User: The target is a HAD-superfamily hydrolase from Bacteroidota.

Target sequence: MNKDVKAIVFDLGGVLLDLDFQKTFHAMSEVLQMEFSPENISDETNNLLAEYEKGKVRTETLIWHLQRLNKEVIVPEPSAMIMAWNAMLVGFKQSKLDILKQLKMDYRLYLLSNTNELHLKRIDQILLEQYHIQDFEGAFFDKAYYSHLIGMRKPDSEIYHFVTQDIGISPEKILFIDDNVANISAAEQYGWQTILYDVNTDLADNLQHRLKFL

Starting nanobody, numbered sequentially: QVQLQESGGGLVQAGGSLRLSCAASGRGAVFLNWGWFRQAPGKEREFVTAINLLDDSTNYADSVKGRFTISRDNAKNTAYLQMNSLKPEDTAVYYCAGTYSKTGFSGGSYDYWGQGTQVTVSS

Advisor: All structures and outcomes here are computed, with each effect drawn from comparing predicted interfaces rather than from measurement.

User: The binder's CDR1 Phe31 grazes target Phe162. Phe31His: keep or toss?

Advisor: Toss; predicted binding worsens sharply, and the candidate has no reliable pose. So slight a contact hardly explains that. The hydrophobic ring may help shape the loop.

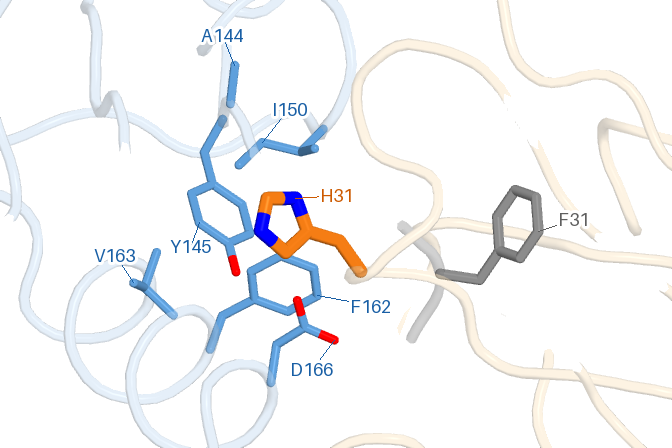
Phe31His overlaid on the starting pose near target Tyr145 and Phe162, with the old side chain gray, the new orange and target residues blue. Throughout, dashed lines are the polar contacts of just the one model drawn; only those that persist from model to model count as bonds in the text.

User: CDR1 Arg27 lies against target Leu120, Tyr146 and Leu149 and forms salt bridges with Asp124 and Glu137. In CDR2, Leu53 touches target Phe162, Gln165 and Asp166, and Leu54 touches His161 and Phe162. Any binding benefit from Arg27Gly, Leu53Lys and Leu54Phe?

Advisor: None. They're a large predicted liability, leaving placement uncertain. Glycine cannot form salt bridges and lysine puts charge beside an aromatic ring, but either explanation is tentative.

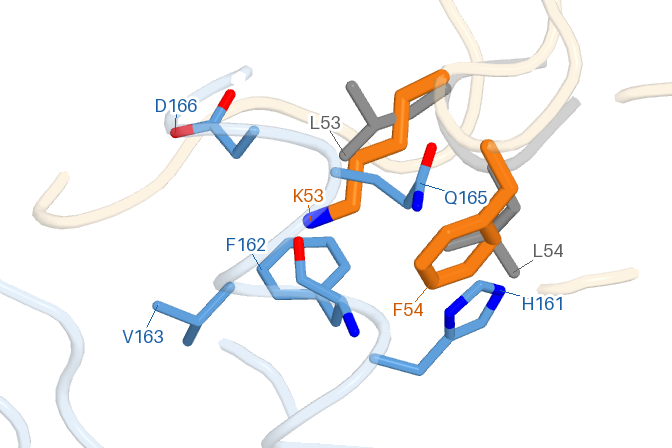
Leu53Lys and Leu54Phe overlaid on the starting pose near target His161, Phe162 and Asp166.

User: I'd welcome your opinion on whether Leu54Trp alone, beside target His161 and Phe162, pushes affinity up or down.

Advisor: Up, as modelled, making this the current lead. Trp54 trades target Phe162 for Glu158, keeps His161 and adds a backbone hydrogen bond to it. The broad ring may cover more of that helix.

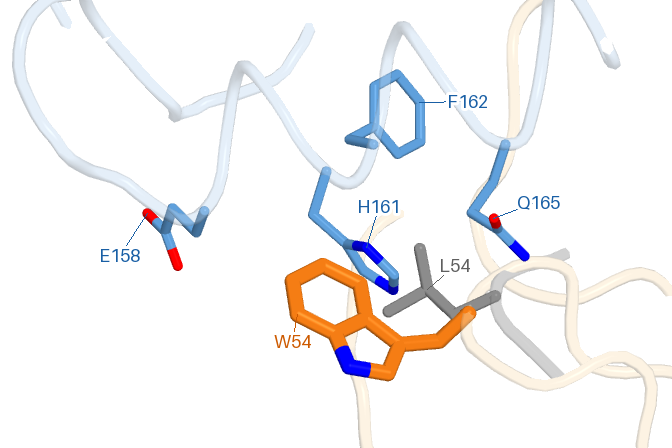
Leu54Trp near target Glu158, His161 and Phe162.

User: Binder Leu53 contacts target Phe162, Gln165 and Asp166, Trp54 contacts Glu158 and His161, and CDR3 Tyr100 contacts Leu149 and Ile150. Should I expect Leu53Ile, Trp54Leu and Tyr100Val to leave binding intact, or change it?

Advisor: Change it for the better, the predictions say, so this becomes the current lead. Ile53 touches target Phe162 and Asp166, Leu54 regains Phe162, and Val100 retains Ile150. Binder Val30 gains target Ile150, though binder Lys102 loses its salt bridge to Glu158. Compact hydrophobic side chains may let the loops settle better, but no single edit earns the credit.

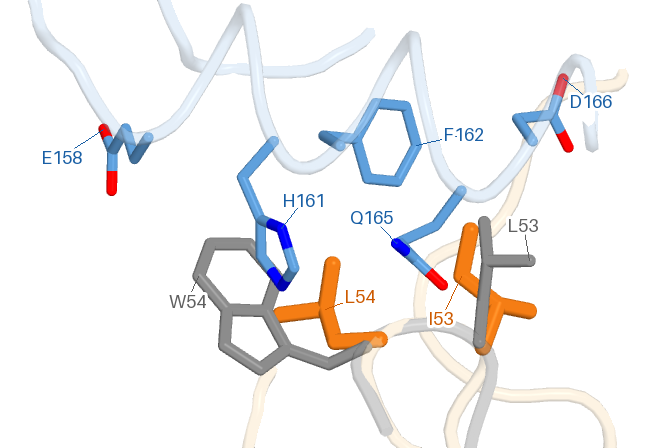
Leu53Ile and Trp54Leu near target His161, Phe162 and Asp166.

User: CDR1 Leu32 rests on target Phe162, while CDR2 Asp55 has no stable contact. Leu32Ile with Asp55Lys: keep or toss?

Advisor: Keep; predicted binding improves, and both enter the current lead. Ile32 reaches target Met152 as well as Phe162, while Lys55 still has no lasting partner. Framework Arg72 gains a salt bridge to target Asp166, albeit near the like-charged Lys143. Wider hydrophobic contact could explain the gain, as could the charge change.

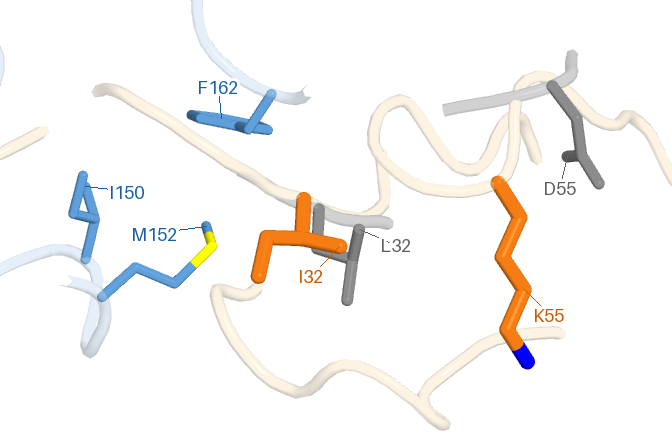
Leu32Ile and Asp55Lys, with target Ile150, Met152 and Phe162.

User: CDR1 Val30 sits against target Lys143, Tyr145, Ile150 and Phe162. Binder Ile53 meets Phe162, Gln165 and Asp166, and Val100 brushes Leu149 and Ile150. Any benefit from Val30Met, Ile53Thr and Val100Ile?

Advisor: None; predicted binding falls steeply. Met30 swaps target Ile150 for Ala144, Thr53 only skims Phe162 and Gln165, and Ile100 rests on Ile150. Binder Ile32 loses Phe162, and Arg72 its salt bridge. Looser packing around target Phe162 is a plausible cause.

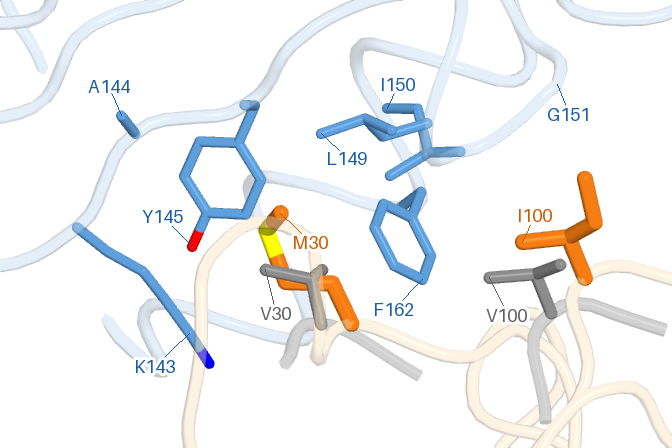
Val30Met and Val100Ile near target Tyr145, Ile150 and Phe162.

User: Binder Val30 has those four neighbors, and Phe31 grazes target Phe162. Do Val30Ile and Phe31Tyr push affinity up or down?

Advisor: Far down, by prediction, with no dependable pose. The edits add only a methyl and a hydroxyl, so this stretch of CDR1 may have little room to spare.

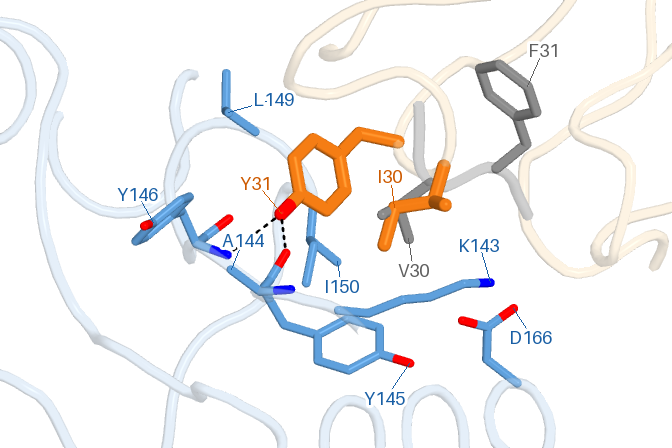
Val30Ile and Phe31Tyr near target Lys143, Tyr145 and Ile150.

User: Binder Arg27 pairs with target Asp124 and Glu137, while Leu54 touches Phe162 and makes a backbone hydrogen bond to His161. Should I expect Arg27His and Leu54Glu to change binding?

Advisor: Yes, expect it to get much worse, with no trustworthy placement. Histidine is shorter and mostly neutral, so it probably cannot hold both acids. Glutamate may also sit poorly against target Phe162.

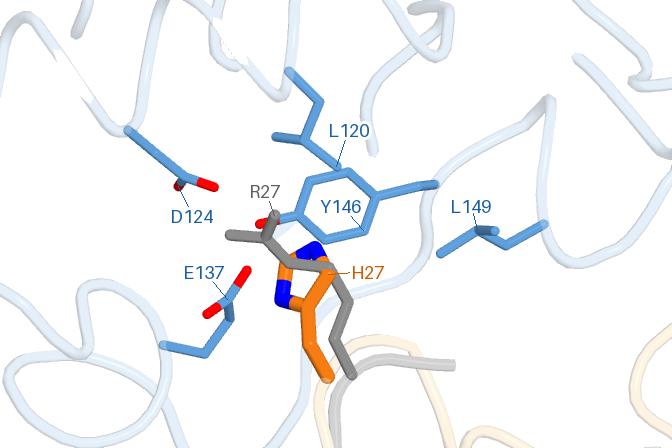
Arg27His overlaid on the current lead's pose near target Asp124, Glu137 and Tyr146.

User: Binder Ile32 touches target Met152 and Phe162, and Leu54 contacts His161 and Phe162. Ile32Val with Leu54Pro: keep or toss?

Advisor: Toss; modelled binding is far weaker. Val32 loses target Met152, Pro54 keeps both partners, and binder Lys102 loses the Glu158 salt bridge present in the current lead. New framework hydrogen bonds to target Gln165 and Asp166 don't compensate. Valine may be too short, or proline may strain CDR2.

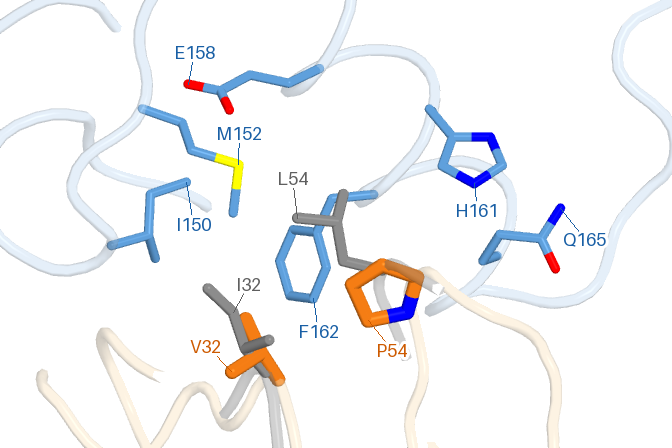
Ile32Val and Leu54Pro near target Met152, His161 and Phe162.

User: Binder Phe31 and Leu54 both border target Phe162. Any benefit from Phe31Tyr with Leu54Val?

Advisor: None. The pair is a severe predicted liability and finds no convincing pose. Tyr31 now appears in two such candidates, which casts suspicion on its hydroxyl without isolating it.

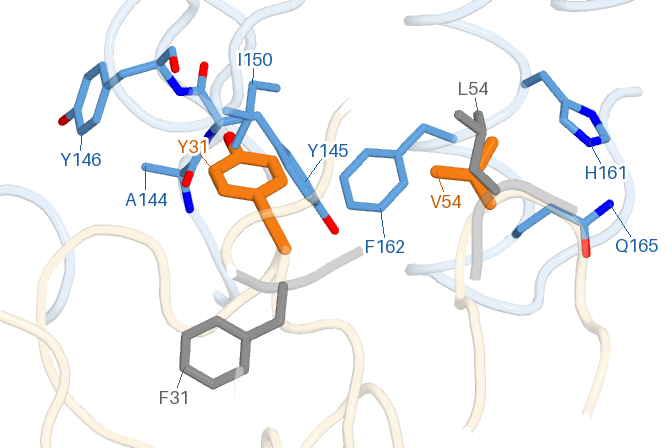
Phe31Tyr and Leu54Val overlaid on the current lead's pose near target Tyr145, His161 and Phe162.

User: What's your opinion of Arg27Glu, at the binder position bridging target Asp124 and Glu137: affinity up or down?

Advisor: Sharply down in the prediction, and the pose becomes uncertain. This lone edit shows that position 27 matters. Reversing the charge probably turns two attractions into repulsions.

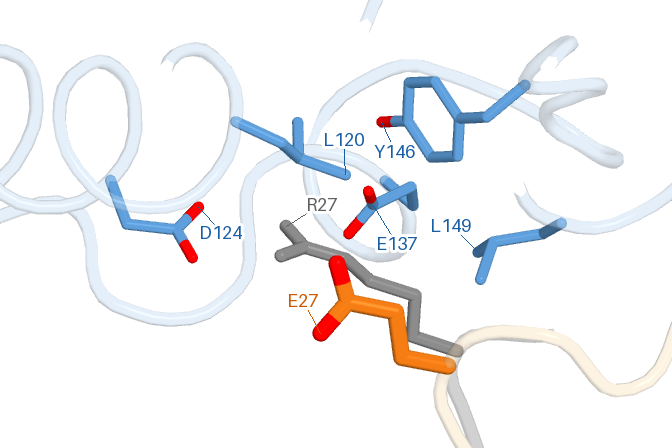
Arg27Glu overlaid on the current lead's pose near target Asp124 and Glu137.

User: Binder Leu54 contacts target His161 and Phe162, and Val100 lightly touches Leu149 and Ile150. Should Leu54Phe and Val100Asn leave binding intact, or change it?

Advisor: Change it for the worse, as computed. Phe54 spreads across target Met152, Glu158, His161 and Phe162, and Asn100 hydrogen-bonds to the Leu149 backbone. These added contacts don't explain the decline. Placing a polar amide beside hydrophobic residues may cost more than its bond returns.

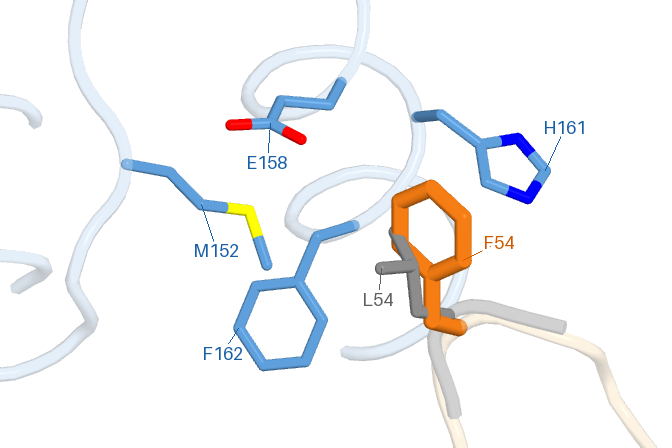
Leu54Phe near target Met152, Glu158, His161 and Phe162.

User: Binder Arg27 holds target Asp124 and Glu137, Phe31 grazes Phe162, and CDR2 Asp56 brushes Gln165. Arg27Asn, Phe31Val and Asp56Ile: keep or toss?

Advisor: Toss; predicted binding drops heavily, with no settled pose. Losing the salt bridges could suffice, though the other edits may contribute.

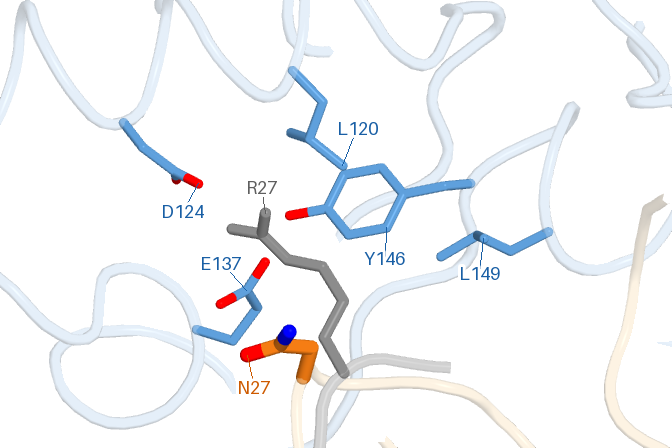
Arg27Asn overlaid on the current lead's pose near target Asp124, Glu137 and Tyr146.

User: Binder Arg27 also lies along target Leu120, Tyr146 and Leu149, while Ile53 covers Phe162, Gln165 and Asp166. Any benefit from Arg27Pro with Ile53Ala?

Advisor: None; the predicted harm is large and placement unreliable. Both edits shorten side chains, probably giving up packing at two sites along with the positive charge.

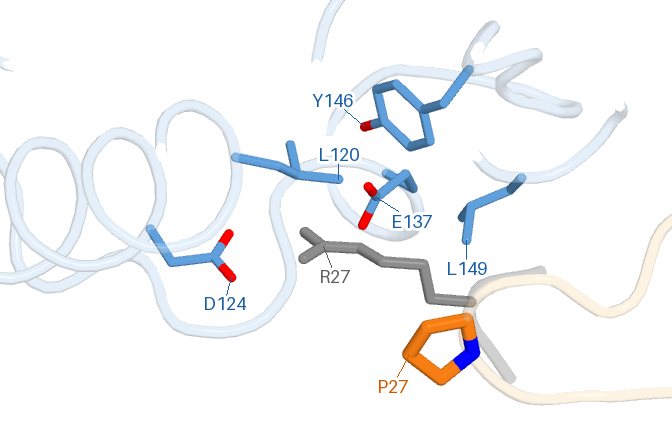
Arg27Pro overlaid on the current lead's pose near target Leu120, Tyr146 and Leu149.

User: With binder Arg27 on target Asp124 and Glu137, and Leu54 on His161 and Phe162, do Arg27Lys and Leu54Ile push affinity up or down?

Advisor: Well down, as modelled, again without a credible pose. Lysine keeps the charge but lacks arginine's flat, forked tip, which may be needed to engage both acids. Isoleucine's different branching could also be responsible.

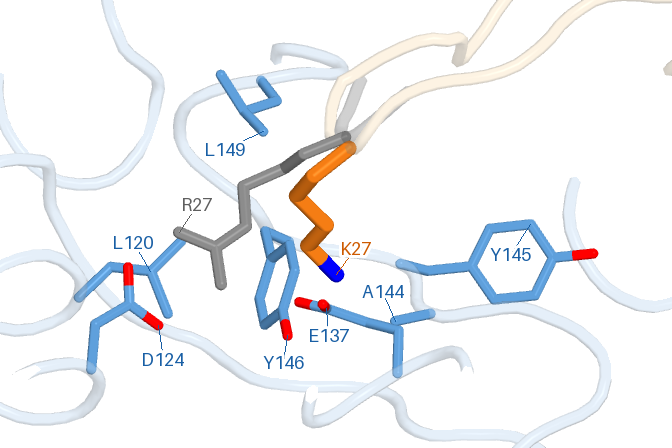
Arg27Lys overlaid on the current lead's pose near target Asp124, Glu137 and Tyr146.

User: Which design comes out best?

Advisor: The current lead, carrying Leu32Ile, Leu53Ile, Asp55Lys and Tyr100Val. It has a confidently modelled interface and is predicted to bind far better than the start.

Its sequence: QVQLQESGGGLVQAGGSLRLSCAASGRGAVFINWGWFRQAPGKEREFVTAINILKDSTNYADSVKGRFTISRDNAKNTAYLQMNSLKPEDTAVYYCAGTVSKTGFSGGSYDYWGQGTQVTVSS

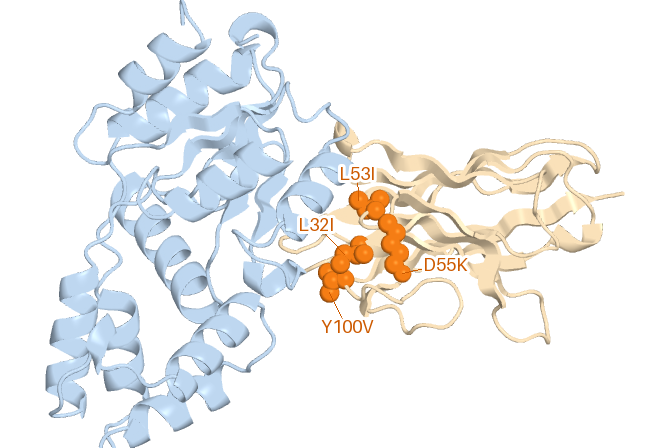
The final complex, with the target pale blue, the binder pale orange and side chains that differ from the start as orange spheres.

User: What does this target want from a binder?

Advisor: The predictions favor arginine at binder position 27, pairing with target Asp124 and Glu137 while lying on Leu120, Tyr146 and Leu149. They also favor aliphatic side chains around target Phe162: binder Val30, Ile32, Ile53 and Leu54, with Ile32 extending to Met152. Tryptophan at 54 also helps in the starting design, and a compact valine at 100 belongs to the best combination.

Polar contacts complete the modelled interface. Binder Arg72 and Asn74 meet target Asp166, Asn77 meets Lys143, and Lys102 meets Glu158.

The predictions argue against replacing binder Arg27 or Phe31, despite the latter's slight contact. Enlarging Val30, shortening Ile32, and putting small or polar residues at 53 also accompany large predicted losses, although those edits appear only in combinations.